Our target was a protein that binds cyclic diguanosine monophosphate, a bacterial second messenger.

Target sequence: MSQQPAERRRFTRIAFDARTELGQGQSIWPVKLIDLSLKGLLIERPEPWLGDAQQDFSVEIHLTDEVEIKMDVQLTHQERGQLGFVCRHISLESIERLRRLIEFNLGDPQELERELGALIEV

The site combined a strand and its neighbouring loops, around target Cys87 to Ser91, with helical stretches running from Leu92 to Arg99 and from Leu112 to Glu121. Much of it was hydrophobic, with charged residues scattered through it.

We began with this 91-residue helical minibinder: SRREYLERFVEIMVKTVENSDPEDAEEDFKREIKENPELYEFFKEQSGEDAEELERLLVEVFNEVRRSYEKNNGKVNMDDVMIFVYFTFIQ

Predicted structure:
Amino acid sequence: MSQQPAERRRFTRIAFDARTELGQGQSIWPVKLIDLSLKGLLIERPEPWLGDAQQDFSVEIHLTDEVEIKMDVQLTHQERGQLGFVCRHISLESIERLRRLIEFNLGDPQELERELGALIEV
Amino acid sequence: SRREYLERFVEIMVKTVENSDPEDAEEDFKREIKENPELYEFFKEQSGEDAEELERLLVEVFNEVRRSYEKNNGKVNMDDVMIFVYFTFIQ
Repeated sequence: MSQQPAERRRFTRIAFDARTELGQGQSIWPVKLIDLSLKGLLIERPEPWLGDAQQDFSVEIHLTDEVEIKMDVQLTHQERGQLGFVCRHISLESIERLRRLIEFNLGDPQELERELGALIEV
Repeated sequence: SRREYLERFVEIMVKTVENSDPEDAEEDFKREIKENPELYEFFKEQSGEDAEELERLLVEVFNEVRRSYEKNNGKVNMDDVMIFVYFTFIQ
């Protein structure tokens, strides 16, 4: 099992199956989350796909029935039936939830500090 | 550096949240920003906002950090606040 090269992934990506909804205006699509990171997310493109790539989207990722991560995101690429988004805004509460999720999956308490450094350097 | 400006700002916010009486906290924060004009100019440059909107955002971010501090039993994670500030102000 190979890991992706560090230079192609600056942010830890968590592959897990969580109920995820992509929203735009009044439209809501249930989507399959492929991975999630501090910078954004990757999903399978829903079929049919009616999103307007020139407008922002919202995302809700349900960790439990009562706990979710919410992000405002922008579509940045489409490839092989997948949609890639970057985060444009995220609340402090959702960041706290994302941090706990990343730490739980990695077991390294310093990993988010390294990812923060990469984010700021851009 | 950008990191140093972000760190200074976050330190000011968190120390103000931790040390100020609740009824004084917002005014104490505003005073701290006035005493650090290079921070104000940094965020004005990074955000591209006019002065009125920038002041509103600074106060809004401060109050969100304060609410998190209260919800989390007097605790806040500095890295989480840094990330939140980054997404709020840095394009």

Every structure and every change in binding you will meet here was computed, not measured. Each variant was built on the best design so far, which we'll call the parent, and compared with it.

## Variant 1

With R3Y, S68H and I83L, predicted affinity came out ahead of the starting design. Binder Arg3 had rested against target Ile120; tyrosine spread its ring over Gly117, Ile120 and Glu121, and its backbone hydrogen-bonded to Glu121. His68 stayed on target Leu92 without serine's hydrogen bond to Glu96. Leu83 kept target Ile95 and Leu116 but gave up Leu38 and Leu112. Elsewhere, binder Gln91 found the backbone of target Cys87. The broader tyrosine contact plausibly helped, though the edits came together. All three were carried forward as the new parent.

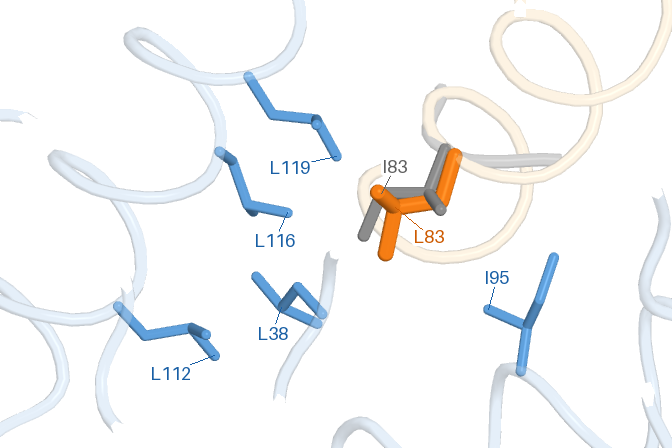
I83L beside target Leu38, Ile95, Leu112 and Leu116, with the old side chain gray, the new one orange and target residues blue. In every panel, a dashed line is a polar contact in that particular model; the text goes by what most predictions agree on, which may be fewer bonds.

## Variant 2

As for R2Y, K71W, V81F and F84S, the binder ended up binding worse in the model. Its Arg2 had hydrogen-bonded to the backbone of target Ile120 and Val122, which tyrosine only grazed. Trp71 lost lysine's salt bridge to target Glu93, and little Ser84 hardly reached Leu92 and Ile95, where phenylalanine had packed. Binder Phe81 did settle on target Leu92, apparently too little compensation. The parent stayed.

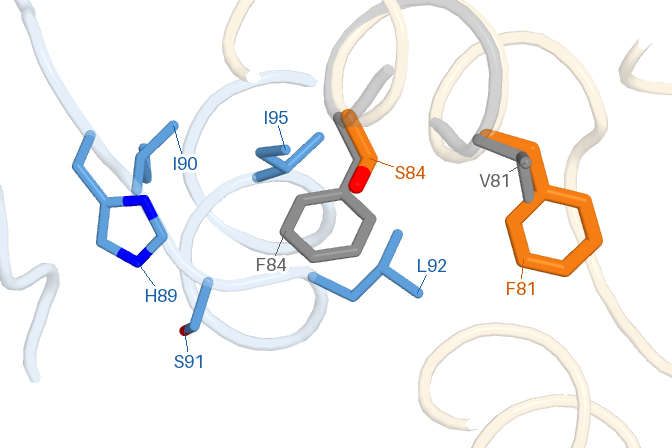
F84S and V81F near target Ile90, Ser91, Leu92 and Ile95.

## Variant 3

In the R2N, V81T, Y86Q variant, the modelled interaction was weakened. The binder's shorter Asn2 lost arginine's backbone hydrogen bonds, while Thr81, like valine, merely brushed target Leu92. Gln86 kept tyrosine's hydrogen bond to the target Leu119 backbone but no longer packed against that residue. Binder Tyr3 and Leu6 lost contacts too, suggesting that the first helix had loosened its hold.

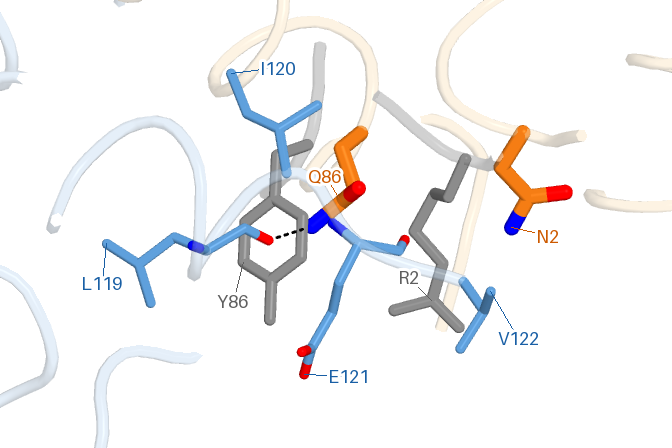
Y86Q and R2N beside target Leu119 through Val122.

## Variant 4

The complex bearing L6R, D79S and Q91R was predicted to be looser than the parent's. Binder Arg6 traded packing on target Ile120 for a hydrogen bond to its backbone, and Arg2 lost its own hold there. Ser79 removed a negative charge near target Glu113 and still touched Leu116. But binder Arg91 abandoned the target Cys87 backbone and sat near Arg88, so one likely repulsion had replaced another.

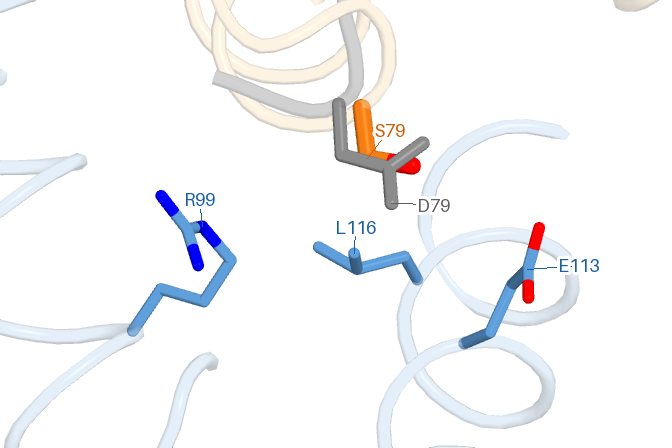
D79S among target Arg99, Glu113 and Leu116.

## Variant 5

Next, H68N, D80K and F84L on the binder: predicted binding was sharply down, with no reliable docked structure to inspect. In the parent, His68 and Phe84 had both leaned on target Leu92. Binder Asp80 had nestled against target Ile95, Glu96 and Arg99, forming a salt bridge with the arginine. Lysine would turn that attraction into repulsion, which makes it a suspect, though an unproven one.

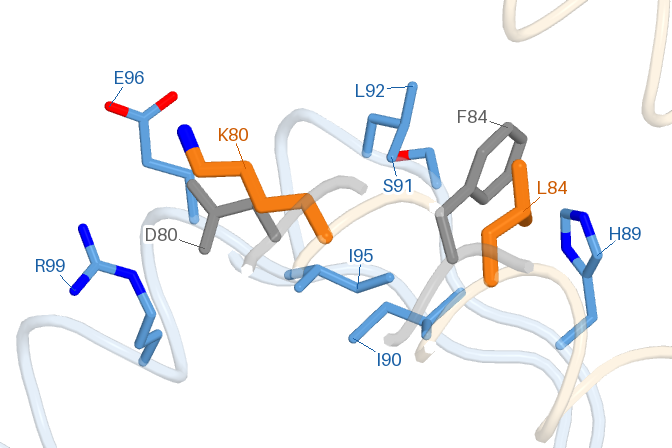
D80K and F84L near target Leu92, Ile95, Glu96 and Arg99.

## Variant 6

For R2M, K71R, F84I and F87Y, computed binding was far lower. Binder Met2 still packed on target Ile120, but its side chain could not donate hydrogen bonds. Arg71, despite keeping the charge, lost the salt bridge to target Glu93. Ile84 stayed on target Leu92 and Ile95, and Tyr87 added a hydrogen bond to the Leu38 backbone. The lost polar contacts may have mattered, but they don't readily explain so large a drop.

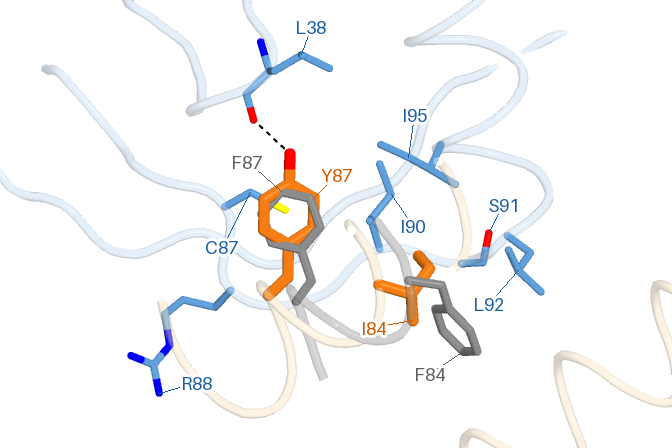
F87Y and F84I near target Leu38, Cys87, Ile90, Leu92 and Ile95.

## Variant 7

The predicted affinity of the E64M, V76I, D79L, F87Y variant came out about even with the parent. Binder Met64 lost glutamate's hydrogen bond to the target Leu92 backbone, and position 76 remained out of steady contact. Leu79 replaced an awkward negative charge with packing on target Glu113 and Leu116, while Tyr87 again bonded to the Leu38 backbone. Gains and losses may have cancelled. None of these edits was kept.

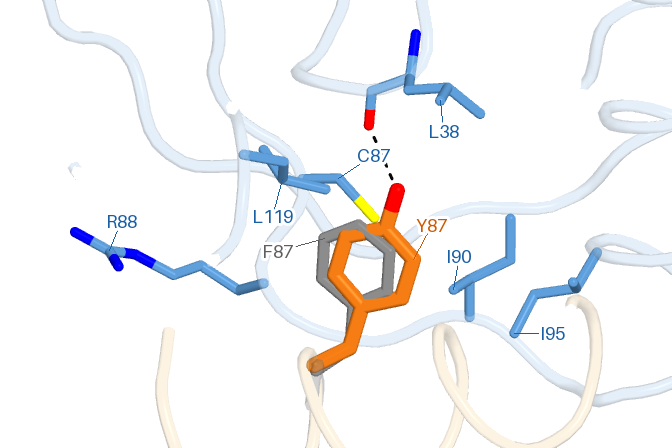
F87Y near target Leu38, Cys87, Ile90 and Ile95.

## Variant 8

With R2V, V81L and Q91E, the binder ended up with weaker predicted binding. Its Leu81 packed on target Leu92, and Glu91 exchanged the Cys87 backbone bond for a salt bridge with target Arg88. Both looked like reasonable chemistry. Binder Val2, however, scarcely reached target Ile120 and lost arginine's hydrogen bonds, which may have outweighed them.

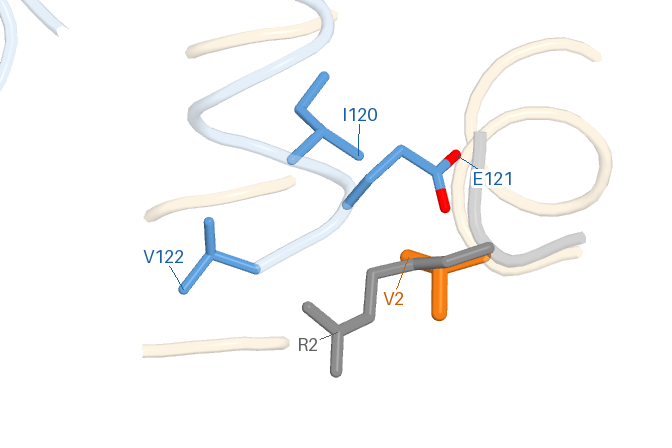
R2V beside target Ile120, Glu121 and Val122.

## Variant 9

In the V65E, K71G, V76F, D80E variant, the predicted interaction was greatly weakened, and the binder could not be placed with confidence. Its Val65 and Val76 had made little or no contact, whereas glycine removed the side chain that paired with target Glu93. Glu80 kept its charge but was longer, perhaps too long for the spot between target Glu96 and Arg99.

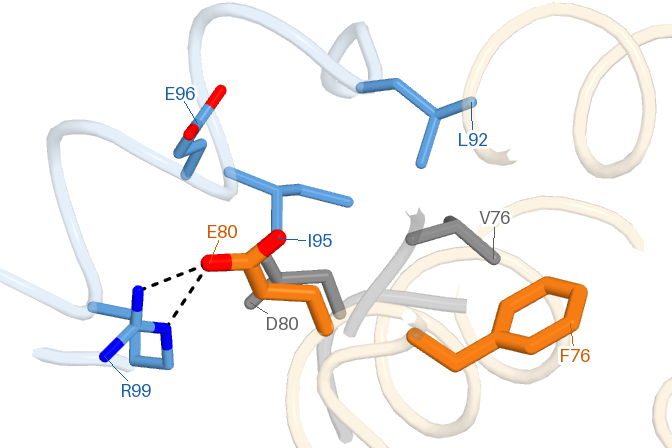
D80E and V76F near target Leu92, Ile95, Glu96 and Arg99.

## Variant 10

The complex with R2S, V65A, V76N and D80Y was expected to be much looser. Again the model gave no trustworthy arrangement, so we can only reason from the parent. Binder Ser2 would lack arginine's reach to the end of the target chain, and Tyr80 would put a bulky neutral ring where aspartate had paired with target Arg99. The two valines had contributed little directly.

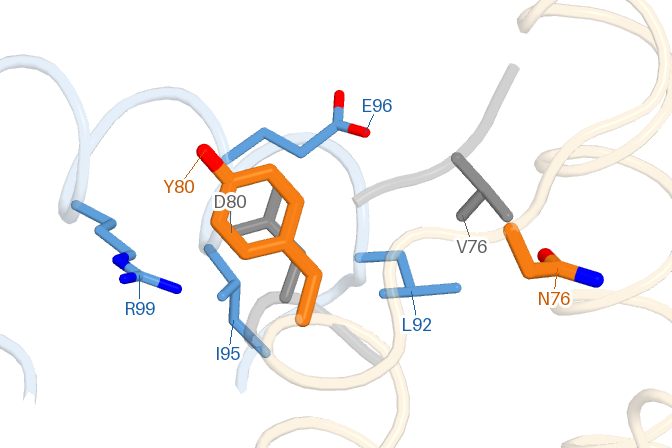
D80Y and V76N near target Leu92, Ile95, Glu96 and Arg99.

## Variant 11

Then V65I, D80K and V81M: computed binding was far down, without a dependable structure. The binder's two valines had only skimmed target Leu92, and their replacements stayed hydrophobic. That left the charge reversal facing target Arg99 as the likeliest cause.

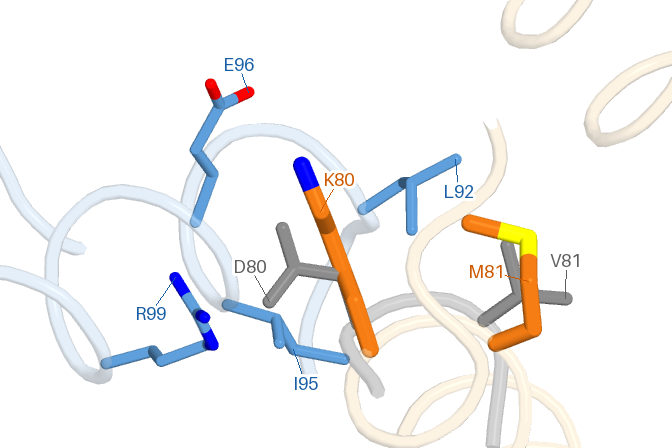
D80K and V81M near target Leu92, Ile95, Glu96 and Arg99.

## Variant 12

For R2Y, Y3W, H68N and F84T, predicted binding was much lower, and the docking was too uncertain to read. The first two edits altered the binder residues that had gripped target Ile120 and its neighbours. The other two shrank side chains lying on target Leu92. Disturbing both patches at once may have been too much.

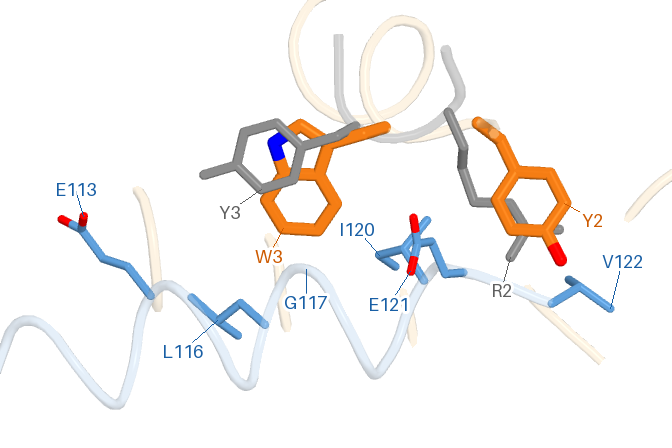
R2Y and Y3W near target Leu116, Gly117, Ile120, Glu121 and Val122.

## Variant 13

Set against the parent, the modelled affinity of E64T, F84H and Y86R came out far behind. Binder Thr64 lost both its packing and its hydrogen bond at target Leu92. His84 kept phenylalanine's packing partners and bonded to the target Ile90 backbone. Arg86 bonded to the backbone of target Leu119 and Ile120 but stopped packing on Leu119. New hydrogen bonds may not have repaid the cost of putting polar groups on a greasy surface.

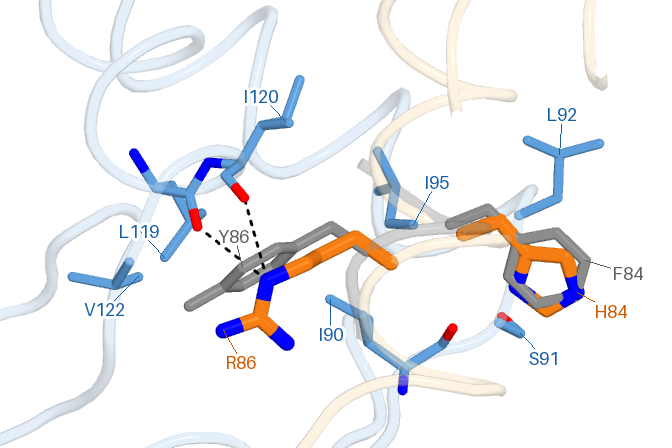
F84H and Y86R near target Ile90, Leu92, Ile95, Leu119 and Ile120.

## Variant 14

As for V65W, N77Q, V81L and F87H, the binder was predicted to bind worse. Its Trp65 hardly met target Leu92, Gln77 stayed against Arg99, and Leu81 gained packing on Leu92. His87 remained on target Cys87 and Ile90 and bonded to the Leu38 backbone, while binder Gln91 lost its bond to Cys87. These modest changes gave no clear explanation.

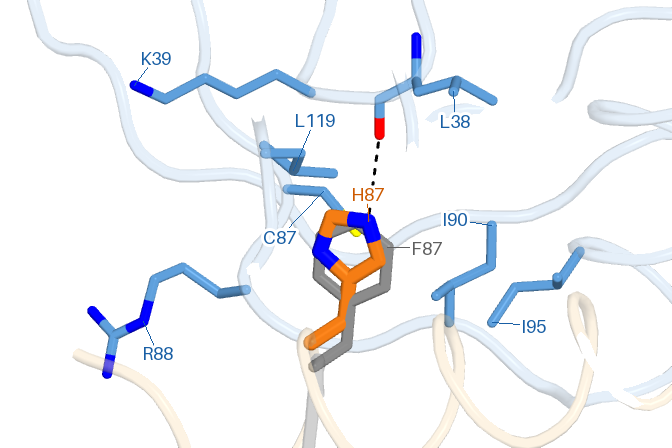
F87H near target Leu38, Cys87, Ile90 and Ile95.

## Variant 15

In the Y3V, N77R, Q91Y variant, the computed interaction was severely weakened. Binder Val3 kept only target Ile120, surrendering Gly117 and Glu121. Arg77 brought a positive charge up against target Arg99. Tyr91 packed on target Lys39 instead of bonding to the Cys87 backbone. Each was a plausible liability.

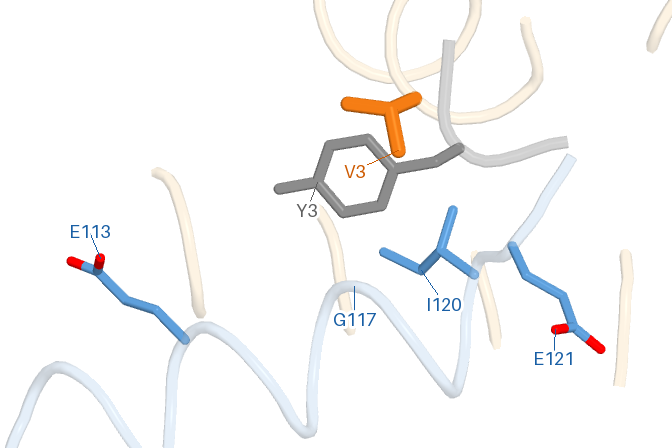
Y3V beside target Gly117, Ile120 and Glu121.

## Variant 16

The complex bearing D79I, F84L, T88R and Q91N was predicted to be tighter than the parent's. Binder Ile79 removed the like charge near target Glu113 and packed on Arg99, Leu112 and Leu116. Leu84 let go of target Ser91 but kept Leu92 and Ile95. Where threonine had made no steady contact, binder Arg88 packed on target His89 and hydrogen-bonded to it and to the Ile90 backbone. Binder Asn91 kept the target Cys87 bond and added one to target Arg88.

All four were carried forward, and the credit can't be divided. Notice that F84L had also appeared in variant 5, so that collapse probably owed more to its companions.

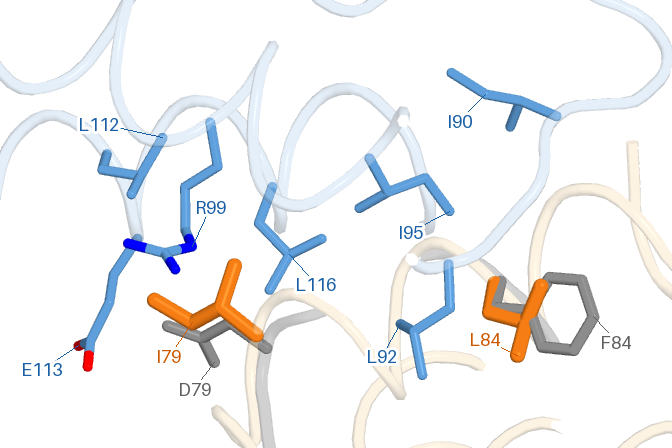
F84L and D79I near target Leu92, Ile95, Arg99, Leu112, Glu113 and Leu116.

## What the predictions favor

Variant 16 was the best design overall, with a confidently modelled interface and better predicted binding than the start. It carried R3Y, S68H, D79I, I83L, F84L, T88R and Q91N.

Final sequence: SRYEYLERFVEIMVKTVENSDPEDAEEDFKREIKENPELYEFFKEQSGEDAEELERLLVEVFNEVRRHYEKNNGKVNMIDVMLLVYFRFIN

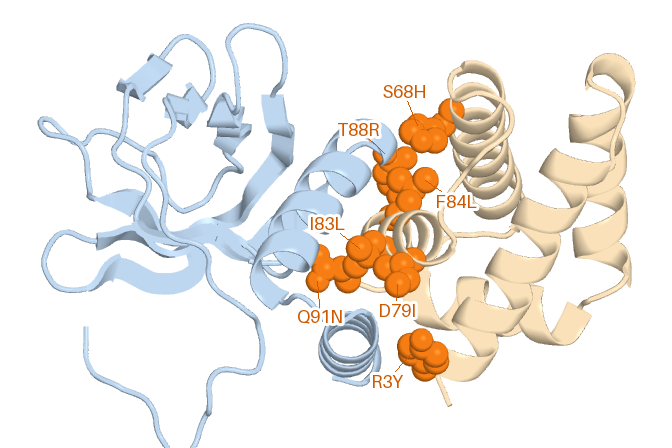
The final complex, with the target pale blue, the binder pale orange and side chains that differ from the start as orange spheres.

So what did this target want? Remembering that no edit was tested alone, the predictions favored a hydrophobic centre: binder Ile79, Met82, Leu83 and Leu84 covering target Leu92, Ile95, Leu112 and Leu116. They favored aromatic rings alongside, with binder Tyr3 and Tyr86 on target Ile120 and Phe87 on Cys87 and Ile90.

Around that centre, they favored well-placed polar side chains. Binder Asp80 paired with target Arg99, and Lys71 with Glu93. Binder Arg2 and Glu64 bonded to exposed target backbone, while Arg88 and Asn91 engaged the target strand.

Above all, the predictions argued against replacing binder Asp80, since every variant that did so lost a reliable docked structure. Every variant replacing Arg2 also fell behind. They likewise discouraged polar residues at binder position 84, giving up the rings at 3 and 86, and positive charges facing target Arg88 or Arg99.